# Mutating a minibinder against a PemK/MazF family toxin

The target is a bacterial type II toxin-antitoxin system PemK/MazF family toxin: MNDGATDGGGERPAPKGPLPEEKPQRVKPRIIAAPKIRQLYWCDFWRDSQLPEMWKTRPVVVVSYKNALHGPCLVVPTSTDPQDDNRWAYKLSSSVDGQTSWAVCNQPSTIAPSRLSQVRGKIPLVSEADFNEILARLMAWLPKPFDLEK

The starting minibinder is: GYDFDLKSPDAYAEEANKLLEQLLAADNDKDFNAVFKRANALYKVIKAKSPGSKELYYIYITFYIQIYLAYRRYIALYH

Co-folded model of the target and the binder:
Amino acid sequence: MNDGATDGGGERPAPKGPLPEEKPQRVKPRIIAAPKIRQLYWCDFWRDSQLPEMWKTRPVVVVSYKNALHGPCLVVPTSTDPQDDNRWAYKLSSSVDGQTSWAVCNQPSTIAPSRLSQVRGKIPLVSEADFNEILARLMAWLPKPFDLEK
Amino acid sequence: GYDFDLKSPDAYAEEANKLLEQLLAADNDKDFNAVFKRANALYKVIKAKSPGSKELYYIYITFYIQIYLAYRRYIALYH
């Protein structure tokens, strides 16, 4: 039985993404240089987040390499909430903005750098050791993409 | 063509970012699958070269993650 008889001539049309004629606009970045790996930035997450998605403005660790200021970049969010029950979280060895923080490595996101703003002063870096722990958890958390290994 | 014998880690990163933007822009299976095949081919080349280069290792790891997230996003939006 075809319950979509009038929408696309008897077949469900392929989705066109979010509402077809209203692509979001590019937003001018507030940062002036492309974000680099290990850097910490404030990130403005989605206003329509649903828990347990990340929400509000929080620090993120940049994990993608060779980013462009106007291209997408990959980030891992941090949290000041204790993560004792999350095996994918890593407690950072130094505080972030004066607070004990965890990298929540099971919630990586591709974001536009326009969502990023500097923490005050010099751009902080996570240590190389902390960064390696973040990468290890990211790789352990993700299943292999089906076609990437064939 | 599909010859990914590029001359530097920057060139590999540039090509990877280009393919990632195409994956994120695709809104139908034909276009997505064509770019996904190219991205997989580039991923394998970068992976094969990564043991000899810390830069290529970081590019390989992040490209792997970004392809996976783009795939999951595509499925969520269109399937």

All structures here are computed rather than measured, as is every judgment of whether a mutation helps, hurts or preserves binding.

Trial 1. If lysine 44 is mutated to arginine in the binder's second helix, predicted binding stays about flat. The lysine only grazes the target's Asp147, and the arginine only grazes Glu149. A salt bridge appears elsewhere, between binder Glu21 and target Arg26, without noticeable benefit. The starting design remains the current lead.

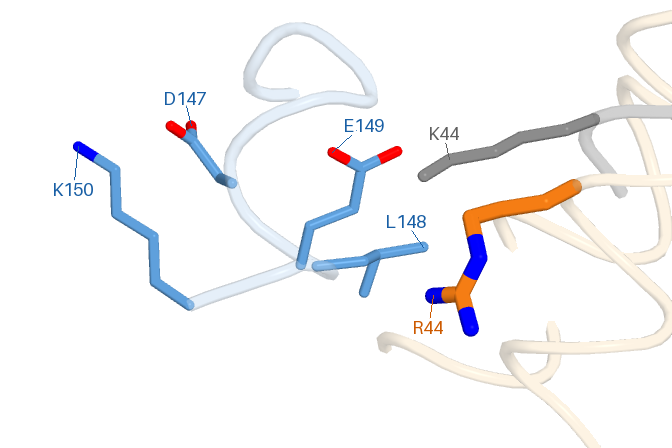
Lysine 44 to arginine near the target's Asp147, Leu148 and Glu149, with the old side chain in gray, the new one in orange and target residues in blue. Throughout, dashed lines are the polar contacts of just the one model drawn; the text goes by what most predictions agree on, which may be fewer bonds.

Trial 2. With lysine 54 changed to threonine in the third helix, the modelled interaction is essentially undisturbed. The lysine forms a salt bridge with the target's Glu128, while the short, neutral threonine makes no lasting contact. That charge pair seems dispensable, perhaps because water competes for both partners. The mutation is not kept.

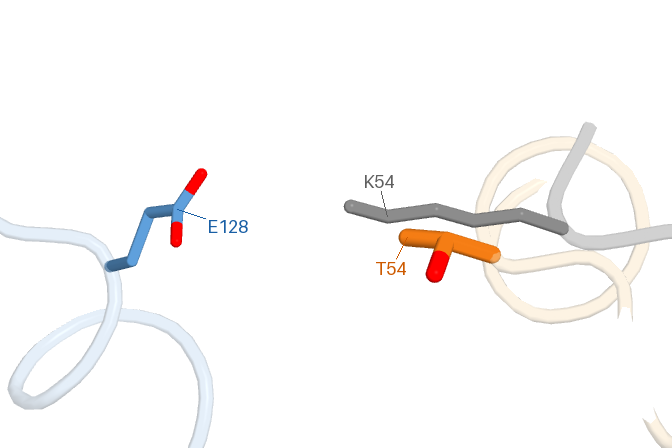
Lysine 54 to threonine, beside the target's Glu128.

Trial 3. The effect of tyrosine 78 to phenylalanine on predicted binding is neutral. Neither ring, at the far end of the third helix, stays in touch with the target, so removing the hydroxyl has little to disturb. The current lead stands.

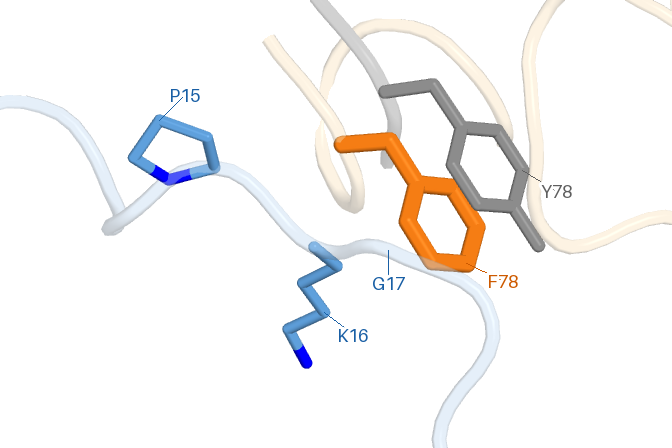
Tyrosine 78 to phenylalanine, with the target's Pro15, Lys16 and Gly17.

Trial 4. Next to the current lead, a variant with isoleucine 61 to tryptophan and leucine 69 to alanine is predicted to bind worse. Both sit on the third helix, where Ile61 rests against the target's Met139 and Leu69 against Pro108. The variant has no reliable docked position. Tryptophan may crowd one site and alanine may underfill the other, but their effects cannot be separated. Both are dropped.

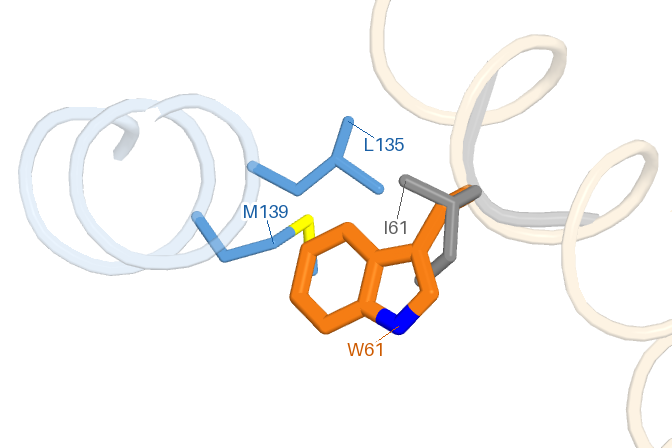
Isoleucine 61 to tryptophan, overlaid on the earlier design's pose near the target's Leu135 and Met139.

Trial 5. Following leucine 24 to isoleucine in the first helix, the binder is expected to hold the target about as strongly as before. Both side chains lie against the target's Pro72, which appears content with either hydrophobic shape. Leu24 stays.

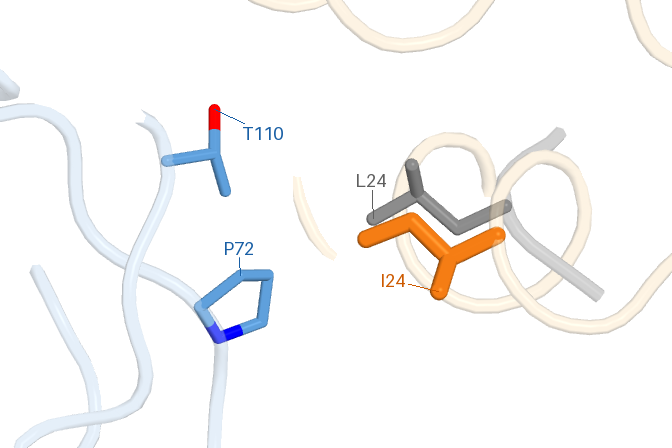
Leucine 24 to isoleucine, with the target's Pro72 and Thr110.

Trial 6. If phenylalanine 36 to tyrosine, lysine 47 to arginine, tyrosine 58 to lysine and isoleucine 65 to tyrosine are applied together, predicted binding goes down. On the second helix, Phe36 touches the target's Asp147, and Lys47 has no regular partner. On the third, Tyr58 nestles against the target's Ile37, Tyr65, Phe131 and Leu135, and Ile65 against Leu74, Leu138 and Leu142. The variant cannot be placed with any certainty. Adding charge and bulk to these greasy patches is a plausible cause, though no single mutation can be blamed. None is kept.

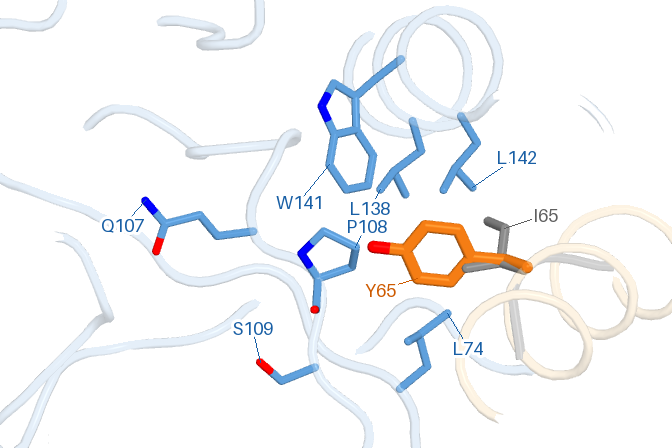
Isoleucine 65 to tyrosine, overlaid on the earlier design's pose among the target's Leu74, Pro108, Leu138 and Leu142.

Trial 7. With glutamate 21 changed to valine and leucine 77 to tyrosine, the computed interaction is little altered. Valine takes over the glutamate's contact with the target's Pro72, suggesting that this first-helix contact needs no charge. Position 77, late in the third helix, has no persistent contact with either residue. The current lead is unchanged.

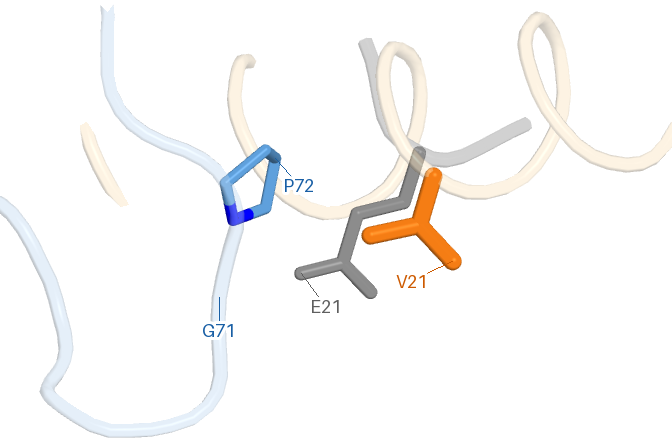
Glutamate 21 to valine, next to the target's Gly71 and Pro72.

Trial 8. The predicted effect of tyrosine 43 to phenylalanine is neutral. This second-helix ring goes from brushing the target's Leu148 to leaning on Pro145. Aromatic rings often pair well with proline, but the new contact brings no clear gain, and Tyr43 is retained.

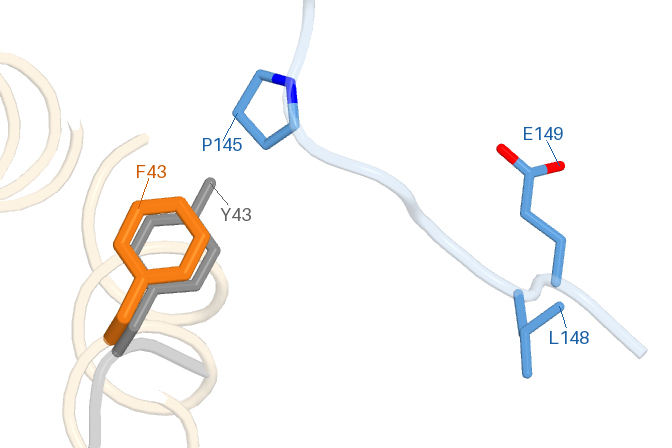
Tyrosine 43 to phenylalanine, with the target's Pro145, Leu148 and Glu149.

Trial 9. Compared with the current lead, the isoleucine 65 to glutamate variant binds worse in the prediction. Isoleucine sits among the target's Leu74, Leu138 and Leu142, whereas the glutamate variant finds no dependable pose. A carboxylate would have to shed water there with no opposite charge to compensate, which probably explains the loss. Ile65 stays.

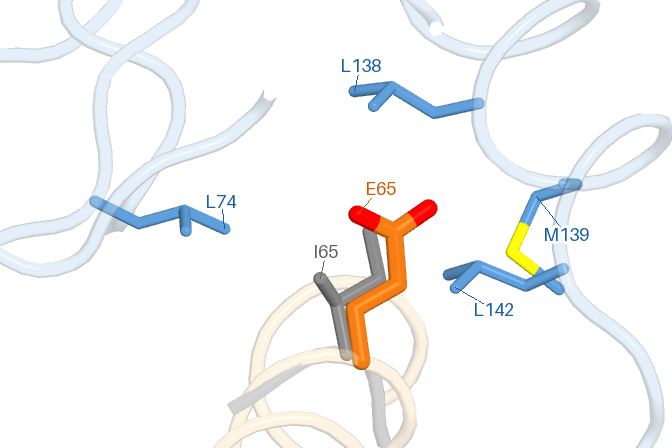
Isoleucine 65 to glutamate, overlaid on the earlier design's pose by the target's Leu74, Leu138 and Leu142.

Trial 10. Following asparagine 17 to tyrosine in the first helix, the binder is predicted to bind far more strongly. Asparagine hydrogen bonds to the backbone of the target's Lys66. Tyrosine instead bonds to the backbone of target Tyr65 and to Asn67, and packs against Lys66, Asn67 and Pro72. Binder Glu21 also gains a salt bridge to target Arg26. In this setting, a ring with a polar tip seems to cover the target's loop while still satisfying its polar groups. This variant becomes the current lead.

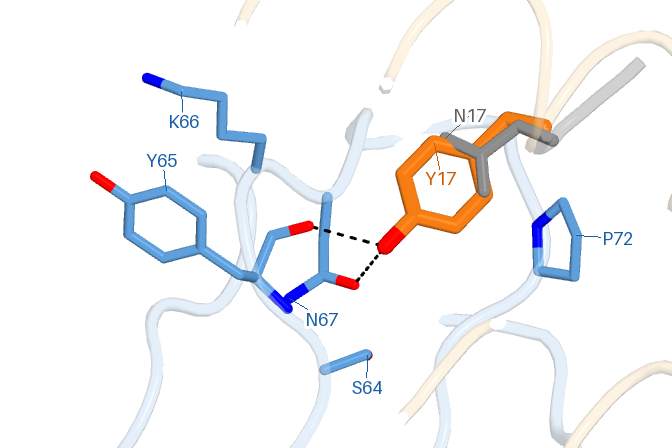
Asparagine 17 to tyrosine, with the target's Tyr65, Lys66, Asn67 and Pro72.

Trial 11. If isoleucine 65 is shortened to valine, predicted binding goes down. Valine still meets the target's Leu74 and Leu142 and picks up Pro108, but no longer reaches Leu138. Binder Tyr64 also loses touch with target Leu148. With these neighbors, the smaller side chain may leave the patch underfilled. The current lead keeps Ile65.

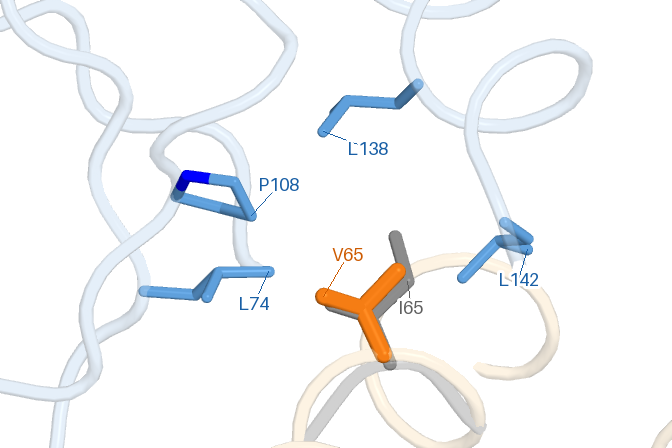
Isoleucine 65 to valine, among the target's Leu74, Pro108, Leu138 and Leu142.

Trial 12. Due to threonine 62 to tyrosine, the modelled interaction is severely undermined. This third-helix threonine fits against the target's Val63, Ser64 and Leu74, and with tyrosine the binder has no trustworthy placement. The likely reason is that the site lies too close to the target to admit a ring. The mutation is discarded.

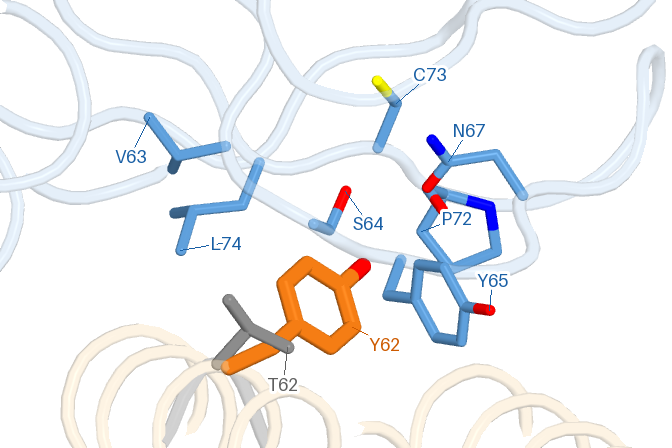
Threonine 62 to tyrosine, overlaid on the earlier design's pose near the target's Val63, Ser64 and Leu74.

Trial 13. The combined effect of tyrosine 17 to asparagine and leucine 77 to glutamate on predicted binding is strongly detrimental. Position 17 gives up its broad hold on the target's loop for the original hydrogen bond to the Lys66 backbone, and binder Glu21 loses its bridge to target Arg26. Glu77 forfeits only a glancing contact with target Leu19. This looks like trial 10 in reverse, although Glu77 may contribute. Neither mutation is kept.

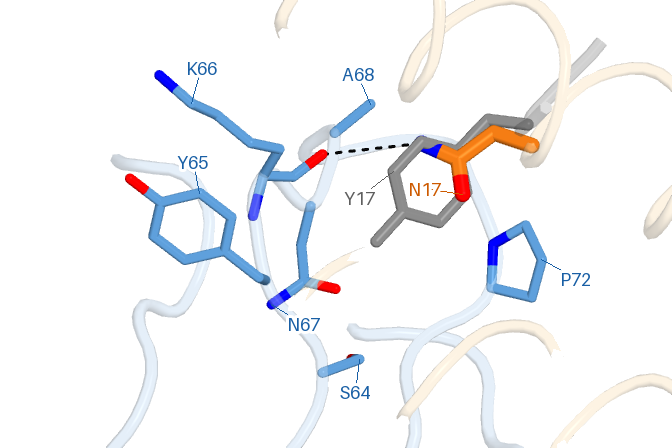
Tyrosine 17 to asparagine, with the target's Tyr65, Lys66, Asn67 and Pro72.

Trial 14. Next to the current lead, the tyrosine 64 to arginine variant is predicted to bind better. On the third helix, tyrosine lies against the target's Leu142, Phe146 and Leu148, while arginine keeps only Leu142. Its long hydrocarbon stem can pack against leucine, but the contacts do not explain the improvement. This variant is the new current lead.

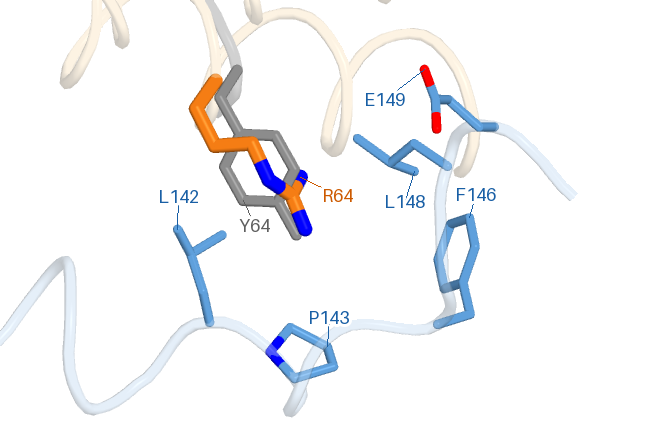
Tyrosine 64 to arginine, with the target's Leu142, Phe146 and Leu148.

Trial 15. Following aspartate 10 to glutamate and threonine 62 to valine, the binder is expected to bind far more weakly. Either acid at position 10, in the first helix, forms a salt bridge with the target's Lys66, and valine touches target Ser64 and Leu74 just as threonine does. The contacts leave the drop unexplained. Losing the hydroxyl at position 62 could matter, but so could lengthening the acid. Both are set aside.

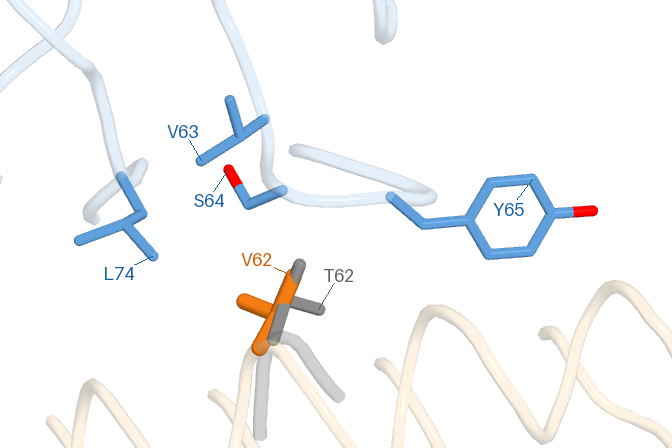
Threonine 62 to valine, beside the target's Val63, Ser64 and Leu74.

Trial 16. If proline 9 to leucine, tyrosine 17 to arginine, leucine 24 to isoleucine and arginine 72 to lysine are combined, predicted binding stays roughly level. Arg17 trades the tyrosine's contacts for a hydrogen bond to the target's Lys66 backbone and packing on Ala68. Position 9 still skims target Lys66, position 24 still meets Pro72, and position 72 loses a faint touch on Trp141. Elsewhere, binder Lys54 gains a salt bridge to target Glu128, while binder Glu55 loses its bonds to target Tyr65 and Lys66. Gains and losses may cancel, and tyrosine appears replaceable in this combination. The current lead stands.

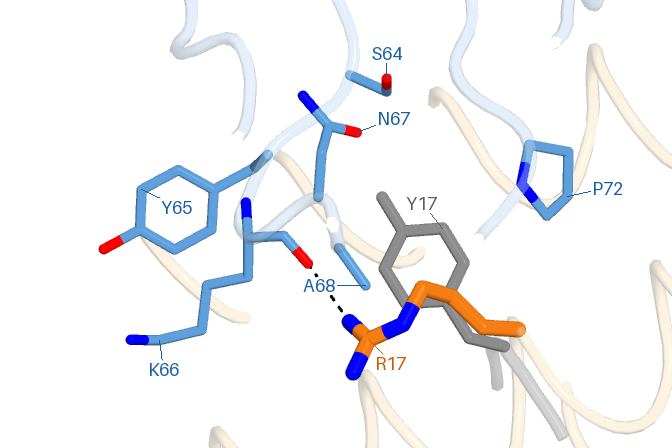
Tyrosine 17 to arginine, with the target's Tyr65, Lys66, Asn67 and Ala68.

Trial 17. Due to leucine 20 to alanine and tyrosine 68 to tryptophan, the predicted interaction is badly undermined. Leu20 in the first helix covers the target's Pro72, and Tyr68 in the third fits against Trp141, Leu142 and Pro143. The variant settles into no convincing pose. Lost packing at the first site, crowding at the second, or both could be responsible. Neither mutation goes forward.

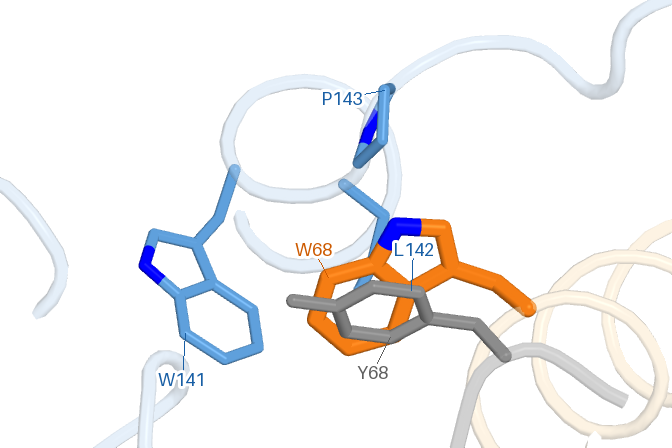
Tyrosine 68 to tryptophan, with the target's Trp141, Leu142 and Pro143.

Trial 18. The effect of tyrosine 17 to asparagine together with threonine 62 to serine is favorable in the prediction. Asn17 returns to its hydrogen bond with the target's Lys66 backbone, and Ser62 rests on target Val63 and Ser64, where threonine meets Ser64 and Leu74. Binder Lys54 gains the bridge to target Glu128, and binder Glu55 loses its bridge to Lys66. Since Asn17 is part of a large loss in trial 13, context evidently matters. Serine, smaller but still carrying a hydroxyl, may let the helix seat better, though it is not tested alone. Both mutations enter the current lead.

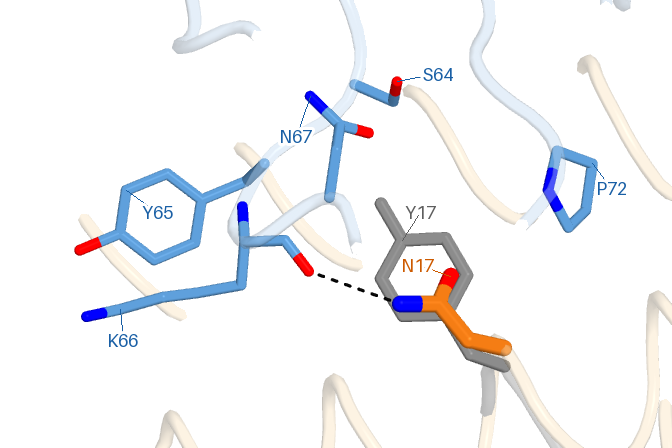
Tyrosine 17 to asparagine, with the target's Ser64, Tyr65, Lys66, Asn67 and Pro72.

Trial 19. Against the current lead, a variant with glutamate 14 to aspartate, isoleucine 61 to valine, isoleucine 65 to valine and arginine 72 to lysine is predicted to bind better. In the first helix, Asp14 forms a salt bridge with the target's Lys66 that Glu14 does not, while binder Asp10 loses its own. Val61 adds target Leu135 to its Met139 contact, Val65 again gives up Leu138, and position 72 shifts its light touch from target Trp141 to Asp7 and Gly8. Binder Tyr57 and Tyr60 now reach target Leu135 and Met139, respectively. Val65 alone is unfavorable in trial 11, so smaller neighbors may help it nest here, or the other mutations may outweigh its cost. All are carried forward.

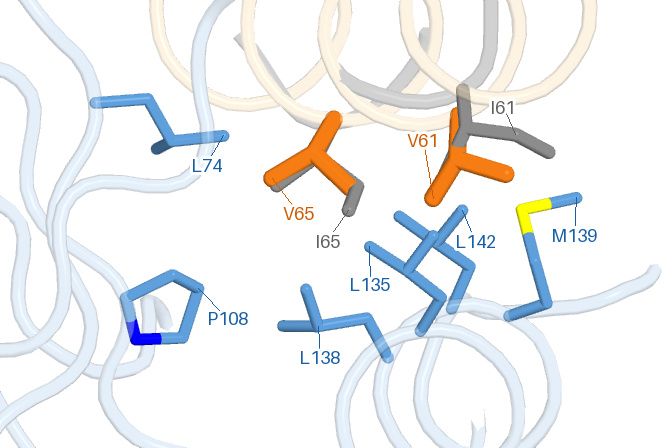
Isoleucine 65 to valine and isoleucine 61 to valine, with the target's Leu74, Pro108, Leu135, Leu138, Met139 and Leu142.

The best design overall comes from trial 19, with a confidently modelled interface and far better predicted binding than the start: GYDFDLKSPDAYADEANKLLEQLLAADNDKDFNAVFKRANALYKVIKAKSPGSKELYYIYVSFRVQIYLAYKRYIALYH

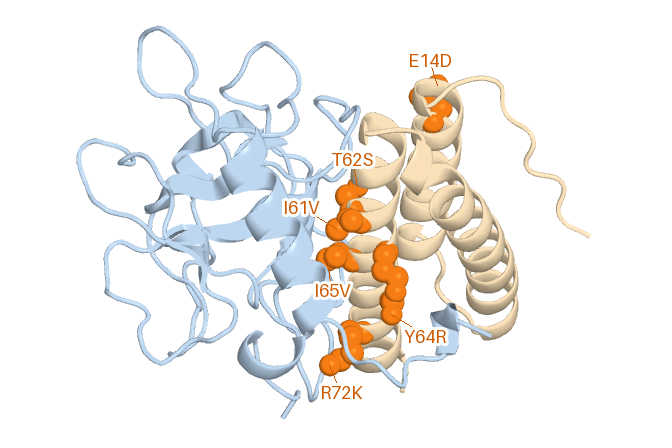
The final complex, with the target in pale blue, the binder in pale orange and side chains that differ from the start as orange spheres.

The predictions favor a binder whose third helix lies along the target's hydrophobic surface. Binder Tyr58 covers target Ile37, Phe131 and Leu135, binder Tyr68 covers the stretch around Trp141 and Leu142, and binder Leu69 meets Pro108, although these positions are only ever mutated in groups. Between them, positions 61 and 65 suit compact aliphatic side chains, with valine at 65 favored only alongside other changes. Position 62 does best small and hydroxyl-bearing, and arginine is preferred over tyrosine at 64.

On the first helix, the predictions favor hydrophobic cover for the target's Pro72 from positions 20 and 24, an aspartate within reach of target Lys66, and a hydrogen-bonding side chain at 17. Tyrosine there gives a large gain alongside Thr62, while asparagine serves alongside Ser62.

The changes to avoid are charge at 65, a ring at 62 and, less certainly, larger rings at 61, 65 or 68, valine at 62, lysine at 58, or alanine at 20 or 69. The swaps tried at peripheral positions 43, 44, 54 and 78 make little difference to predicted binding.